# Shaping an antibody interface against a Devosia DUF2267 protein

The starting design is an antibody Fv modelled against a DUF2267 domain-containing protein from an unclassified Devosia.

Target sequence: MTVPNEYRRASAEFDALLAAIAEQAGLTTRHQAYTMLQGVLLAFRRRLTLEEGIVFVQILPPMLRALFVMDWDPQAEPVAVLDRAAWRREVRELRPNHNISPPSAIEDVATVLWRSMDQSSFAECLDKLPPFAREFWAPAGSRDLSSASGSAGP

Starting Fv: VH: EVQLQQPGPVLVKPGASVRMSCKASGYTFTKFAINWVKQSHGKSLEWIGIIAPLDDRIKYNQKFKGKATLTVDTSSSTAYMELNSLTSEDSAVYYCTREGYDEETDSQKVYWGQGTSVTVSS VL: DVVLTQTPLSLPVNIGDQASISCKSTKSLDDKYYPPRVDWYLQKPGQSPQLLIYLASNRASGVPDRFSGSGSGTDFTLKISRVEAEDLGVYYCFQSKKSYTFGSGTKLEIK

Modelled complex:
Amino acid sequence: MTVPNEYRRASAEFDALLAAIAEQAGLTTRHQAYTMLQGVLLAFRRRLTLEEGIVFVQILPPMLRALFVMDWDPQAEPVAVLDRAAWRREVRELRPNHNISPPSAIEDVATVLWRSMDQSSFAECLDKLPPFAREFWAPAGSRDLSSASGSAGP
Amino acid sequence: EVQLQQPGPVLVKPGASVRMSCKASGYTFTKFAINWVKQSHGKSLEWIGIIAPLDDRIKYNQKFKGKATLTVDTSSSTAYMELNSLTSEDSAVYYCTREGYDEETDSQKVYWGQGTSVTVSS
Amino acid sequence: DVVLTQTPLSLPVNIGDQASISCKSTKSLDDKYYPPRVDWYLQKPGQSPQLLIYLASNRASGVPDRFSGSGSGTDFTLKISRVEAEDLGVYYCFQSKKSYTFGSGTKLEIK
């Protein structure tokens, strides 16, 4: 056994992740789920410095690490944080002719990621990032709680 | 109804500082960033910077770094901009703005204050 | 840095005419994933600017369908299919791909 299991299973785990996202969001194909996942990751990523992005990718599965850093301009300045409505718009505006992501896309991806990843590692990672990261990744049904406590931190 | 209330015109002397307010109402102040924009008479608009009450980041246009200081007071839902070492080139109308996306209308929204006219005169 | 140059600087029209305003960027505003981050604003006399178009071609809420935006790369256009008196003022393009930059402005005025 010379190849870590994480890499040996990466493609199958990514396919299972896309299937879970499709089911959570009411999408019918993994391609639709891929576009939605990419849109969510890009909306989050563009608000991070490169250093913050490196912190975040440490807790991601291998295929998500690759997707998260793909085509990242290392000289780009982070954009304004704005609000959840703007984040949702950006998810839908990724390849807009081919994107049918629902308004719940960010919460749907967050729900699946919290369910599929080590929750303590995910929480610790978000604590190292700017406060908006906890609000962004709040799962469905908890975003109002994150808004009420999100500016103070744990 | 979202509103950004800015004070009326001010007259200041060269070398002084001025601090102007942007009082927000009609929304949750900490959920949206405030931009500041300069409009010199007869000239185009210039972005000064953005402050986000939710996170601890402030971004400045490099041209205004050291000239402008952005702060917020979340208890009064008010953003502030201070301009220092005023010269005649700082005479302008200064706007605060709030960007966002309105899900009811499926549209980007930008709200502008009425602007504060600053006149620097000896 | 991105510079936005608008032409014409002044655009006299009659009511009912079509109007066309050009905005040229010194750098491409194309993005692999998103529409160009180009907005158009109208500033009527004595008022703050108001958003008309965002992401090159999307009309903001409440903006009449006689306004349309188009373009890609370095060349962007705002068109008004039938000018009305309420359309008078100064039009600015705006880009937010890298930093934030406003165009030079185009004054729409009646002949």

All structures and binding effects described here are computed, not measured. Residues are numbered sequentially along each chain, without an antibody numbering scheme.

In the starting complex, light Tyr33 and Tyr34 of CDR-L1 lie against target Leu42 and Leu94, while light Lys32 pairs with target Asp71. Heavy Tyr101 and Glu103 of CDR-H3 meet the target helix bearing Ala85, and heavy Arg57 of CDR-H2 reaches target Glu52. Each mutant is built from, and compared with, the incumbent: the best design up to that point.

## The light-chain loops L3 and L1

The first mutation, light p.Ser99Gly, removes a CDR-L3 side chain that has no steady contact with the target. Predicted affinity rises, and the mutant becomes the incumbent. The glycine makes no steady contact either, and a salt bridge between heavy Glu103 and target Arg88 disappears, so the contacts do not explain the gain. Glycine may let the loop adopt a backbone shape that is awkward for other residues.

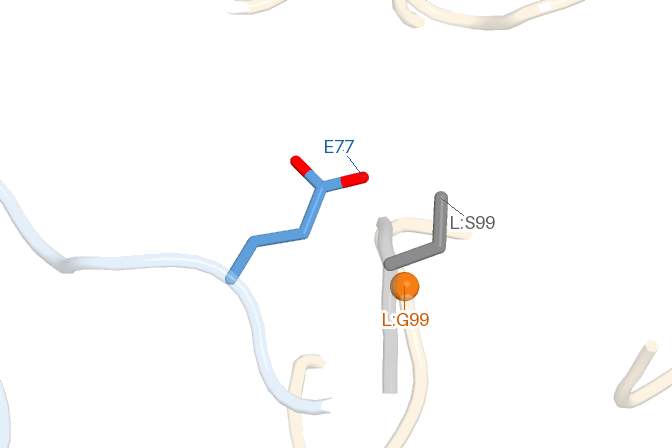
Light p.Ser99Gly near target Glu77, with the old binder laid onto the new pose; in the close-ups, the old side chain is gray, the new one orange and target residues blue. Only one of the repeated predictions is pictured each time, with dashes for its possible hydrogen bonds; some don't hold up in repeat predictions, and the text doesn't count them.

Light p.Tyr33Lys replaces a CDR-L1 tyrosine that hydrogen-bonds to target Gln38 and Asp71, rests against target Leu42, Asp71 and Leu94, and forms a backbone hydrogen bond with target Arg95. The mutant scores far below the incumbent. It cannot be placed reliably on the target, so its contacts are unknown. Lysine could in principle pair with the aspartate, but its thin, flexible chain is probably a poor substitute for a ring between leucines.

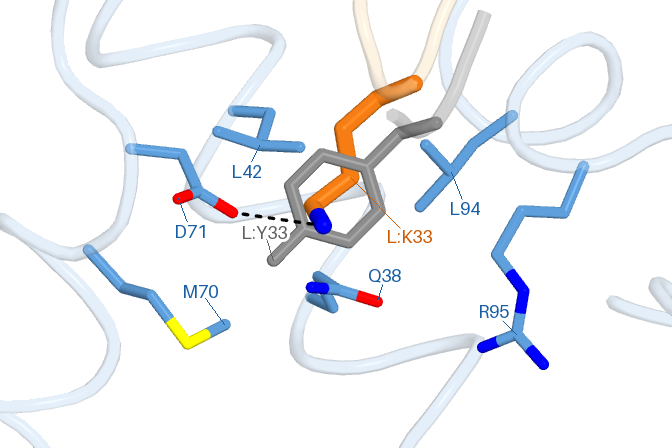
Light p.Tyr33Lys with target Gln38, Leu42, Met70, Asp71, Leu94 and Arg95.

Light p.Tyr33Arg exchanges the same ring, with its hydrogen bonds and leucine contacts, for a flat guanidinium group on a long stalk. Predicted affinity falls sharply, and the binding mode is again uncertain. Together, the two substitutions suggest that this partly hydrophobic site needs aromatic bulk with a polar tip, and that a positive charge near target Asp71 cannot compensate.

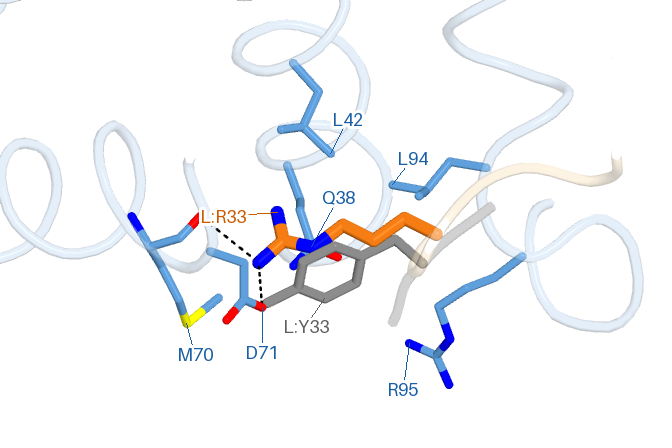
Light p.Tyr33Arg with target Gln38, Leu42, Met70, Asp71, Leu94 and Arg95.

## The heavy-chain loops and neighbouring L3

Heavy p.Arg57Glu reverses the charge of a CDR-H2 residue that forms a salt bridge with target Glu52 and a hydrogen bond to the backbone of target Arg47. The mutation is predicted to be very harmful. No dependable complex emerges. A likely reason is that glutamate would repel target Glu52 and could not donate a hydrogen bond to a backbone carbonyl.

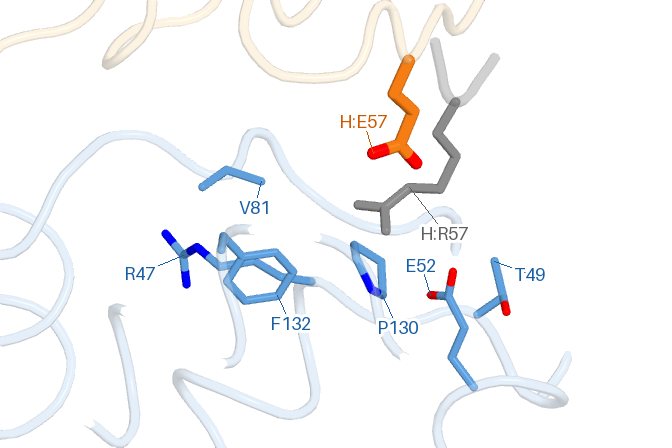
Heavy p.Arg57Glu with target Arg47, Thr49, Glu52, Val81, Pro130 and Phe132.

Light p.Gly99Ala adds a methyl group to the CDR-L3 glycine, which still has no steady target contact. This mutant scores below the incumbent. Alanine also lacks a steady contact, although heavy Glu103 regains its salt bridge with target Arg88. Since both serine and alanine trail glycine, even a small side chain may constrain the loop. The salt bridge appears in both lower-scoring designs, a reminder that an extra contact need not improve a prediction.

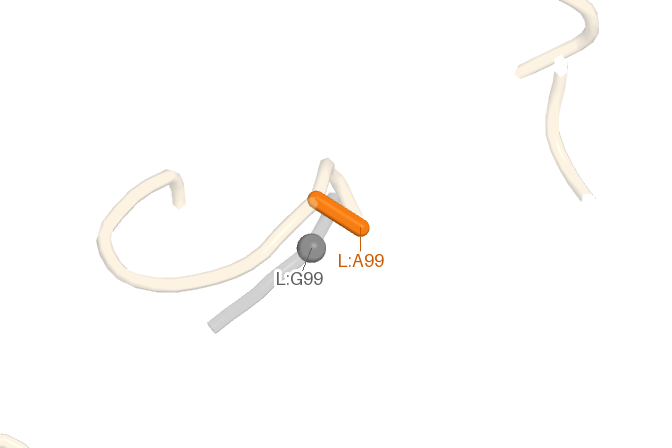
Light p.Gly99Ala, with the old binder laid onto the new pose and no target residue near enough to draw.

Heavy p.Asp55Val puts a branched, hydrophobic side chain in CDR-H2, where the aspartate only grazes target Pro130. Predicted affinity drops steeply. The model finds no trustworthy placement, and so faint an original contact does not account for that. Valine branches right next to the backbone, which might disturb the loop that also carries heavy Arg57.

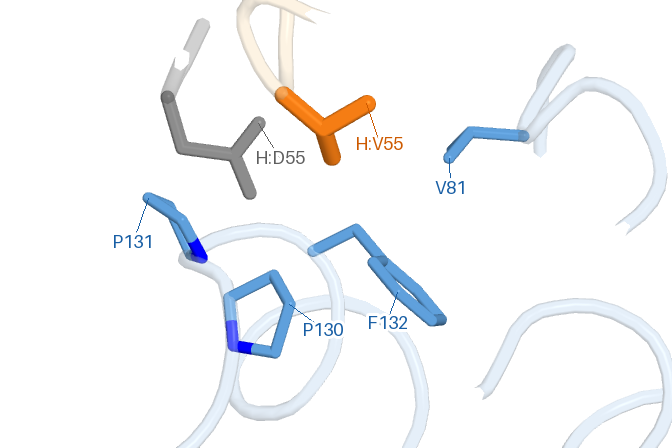
Heavy p.Asp55Val with target Val81, Pro130, Pro131 and Phe132.

Heavy p.Tyr101Glu alters the CDR-H3 ring that lies over target Ala85, Ala86 and Arg89. The result scores far below the incumbent. Its position on the target is unresolved. Although an arginine is nearby, the alanines offer a largely nonpolar patch of helix, which a carboxylate would probably cover poorly and at the cost of shedding bound water.

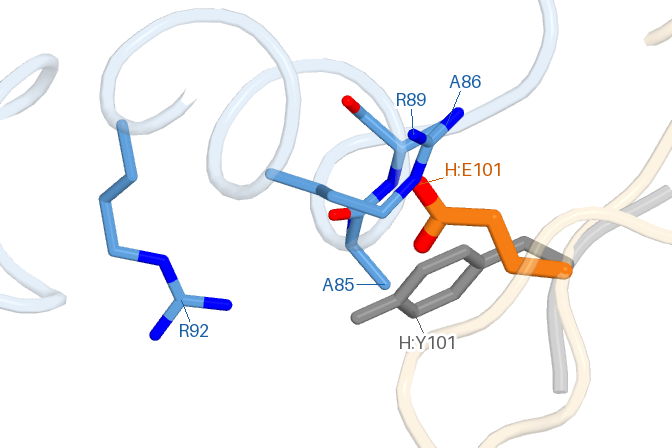
Heavy p.Tyr101Glu, laid onto the earlier design's pose, with target Ala85, Ala86, Arg89 and Arg92.

## L3 and the edge of H2

Light p.Lys97Tyr changes a CDR-L3 lysine that makes no steady contact with the target. Predicted affinity rises greatly, and this mutant, which retains light Gly99, is the new incumbent. The tyrosine hydrogen-bonds to target Asp73 and sits against target Ala76, while its backbone bonds to that of target Glu77.

The pose shifts as well. Heavy Lys59 gains a salt bridge with target Glu77, and heavy Asp106 switches from target Arg92 to Arg89. Light Tyr34 trades target Leu94 for Arg46, and light Tyr33 loses its backbone bond to target Arg95. The benefit probably reflects both the new grip on the target loop and this wider resettling.

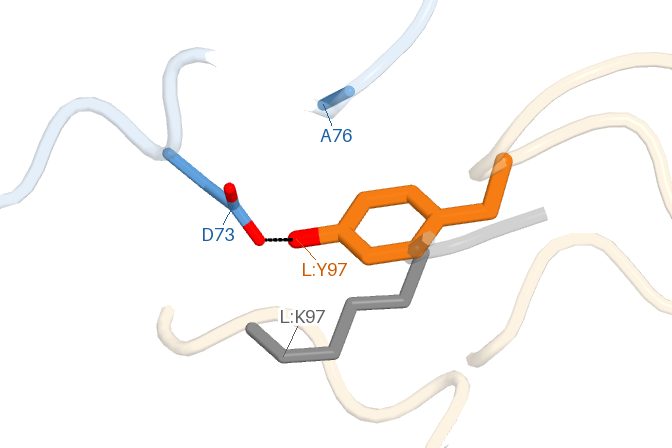
Light p.Lys97Tyr with target Asp73 and Ala76.

Heavy p.Lys59Leu removes the charge from the CDR-H2 lysine that now leans on target Glu77 and forms a salt bridge with it. The change is predicted to be harmful. Leucine only brushes the glutamate, and a salt bridge from heavy Lys31 to target Glu135 is also lost. A shorter, neutral side chain presumably lacks the reach and charge that suit this acidic partner.

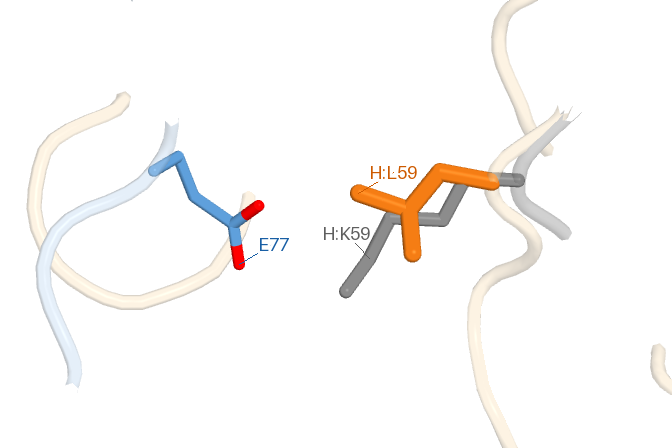
Heavy p.Lys59Leu with target Glu77.

Light p.Lys98Tyr replaces a CDR-L3 lysine that forms a salt bridge with target Asp73 and touches target Gln75. The mutant scores above the incumbent and takes its place. The new tyrosine hydrogen-bonds to target Asp73 and spreads across target Asp73, Gln75 and Ala76, while light Lys27 gains a hydrogen bond to target Gln75. Light Tyr97 gives up its own bond to target Asp73, and heavy Lys31 loses its salt bridge with target Glu135. Broader coverage of the loop, with a polar partner retained for the aspartate, seems to outweigh these losses.

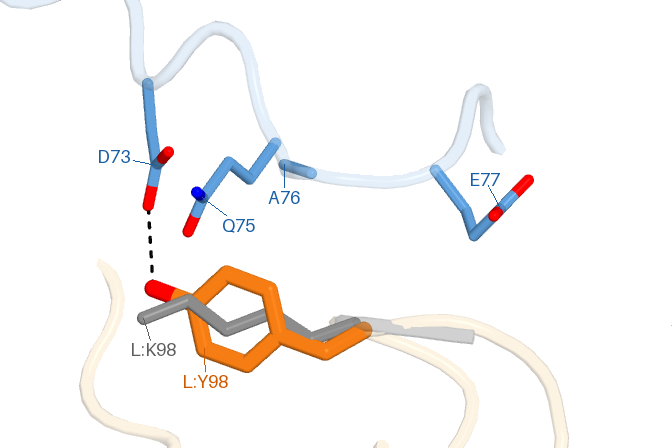
Light p.Lys98Tyr with target Asp73, Gln75, Ala76 and Glu77.

Light p.Tyr98Gly strips away that ring and the hydroxyl that meets target Asp73. Predicted affinity falls a long way. Glycine makes only a glancing contact with target Glu77, and light Tyr100 no longer rests on that residue. Light Tyr97 recovers its bond to target Asp73, heavy Lys31 pairs again with target Glu135, and heavy Phe32 meets target Asp83, but these do not make up the deficit. The order of tyrosine, then lysine, then glycine suggests that this position rewards covering the target loop.

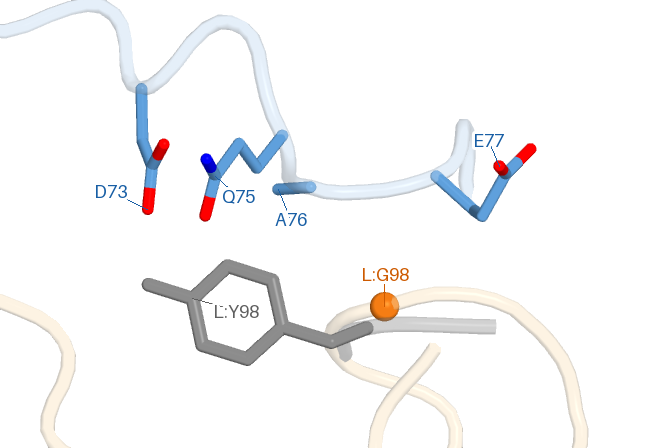
Light p.Tyr98Gly with target Asp73, Gln75, Ala76 and Glu77.

## L1, H3 and H2

Light p.Arg37Asn shortens a CDR-L1 residue that hydrogen-bonds to the backbone of target Glu77 and lies against target Val79, but also sits near the like charge of target Arg46. The mutation is predicted to be strongly harmful. Asparagine scarcely reaches target Arg46 or Val79, and the backbone bond is gone. Heavy Asp106 loses target Arg89 and light Tyr34 loses target Glu93, although heavy Lys31 regains target Glu135. The arginine's reach and hydrogen bonding apparently matter more than any repulsion it suffers.

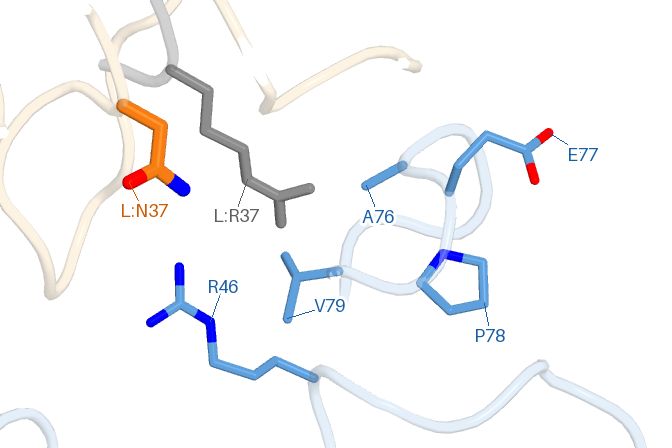
Light p.Arg37Asn with target Arg46, Ala76, Glu77, Pro78 and Val79.

Heavy p.Tyr101Gln puts a neutral amide in place of the CDR-H3 ring covering target Ala85, Ala86 and Arg89. It scores below the incumbent. Glutamine skims those residues along with target Leu82 and Asp83, and heavy Glu103 loses contact with target Ala85. The penalty is milder than with glutamate, though the two arise in different backgrounds. Both results fit a need for a broad, flat side chain, with negative charge perhaps adding a further cost.

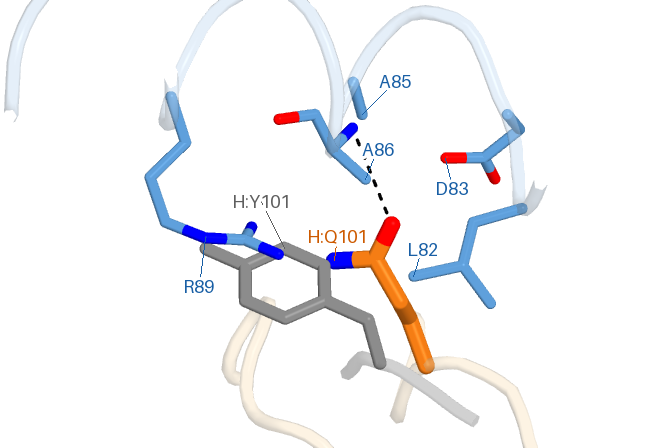
Heavy p.Tyr101Gln with target Leu82, Asp83, Ala85, Ala86 and Arg89.

Heavy p.Asp55Tyr enlarges the CDR-H2 aspartate, which now lightly touches target Pro130 and Pro131. The mutation is predicted to be harmless but no real help, so the incumbent stays. Tyrosine settles against both prolines, as aromatic rings often do, without a net gain. The negative charge therefore looks dispensable here, and valine's earlier penalty may stem from its shape or from the different background.

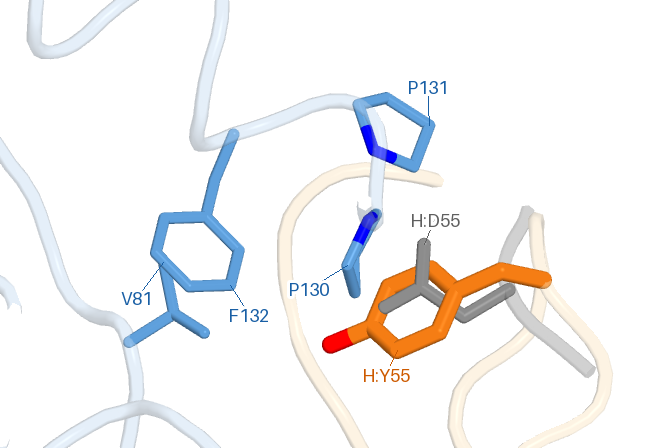
Heavy p.Asp55Tyr with target Val81, Pro130, Pro131 and Phe132.

## What the target wants from a binder

The best design carries light p.Lys97Tyr, p.Lys98Tyr and p.Ser99Gly, all in CDR-L3. Its predicted affinity is far above that of the starting Fv, and its interface is modelled with confidence.

Final Fv: VH: EVQLQQPGPVLVKPGASVRMSCKASGYTFTKFAINWVKQSHGKSLEWIGIIAPLDDRIKYNQKFKGKATLTVDTSSSTAYMELNSLTSEDSAVYYCTREGYDEETDSQKVYWGQGTSVTVSS VL: DVVLTQTPLSLPVNIGDQASISCKSTKSLDDKYYPPRVDWYLQKPGQSPQLLIYLASNRASGVPDRFSGSGSGTDFTLKISRVEAEDLGVYYCFQSYYGYTFGSGTKLEIK

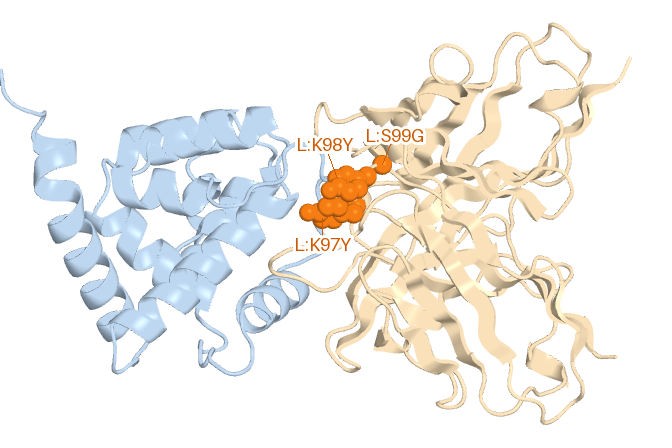
The final complex, with the target pale blue, the binder pale orange and side chains that differ from the start as orange spheres.

The predictions favor tyrosines at light 97 and 98, covering the target loop from Asp73 to Glu77. They favor glycine at light 99, whose backbone hydrogen-bonds to target Glu77 in the final model. Aromatic rings are also preferred at light 33, between target Leu42 and Leu94 with a hydroxyl for Gln38 and Asp71, and at heavy 101, over target Ala85, Ala86 and Arg89.

Long, positive side chains are favored where they have specific partners: heavy Arg57 for target Glu52, heavy Lys59 for target Glu77, and light Arg37 for that glutamate's backbone. Heavy 55 accepts aspartate or tyrosine, but valine fares poorly.

The predictions argue against trading the interface tyrosines for charged or smaller residues, reversing the charge at heavy 57, shortening heavy 59 or light 37 to the neutral residues tried, and adding a side chain at light 99.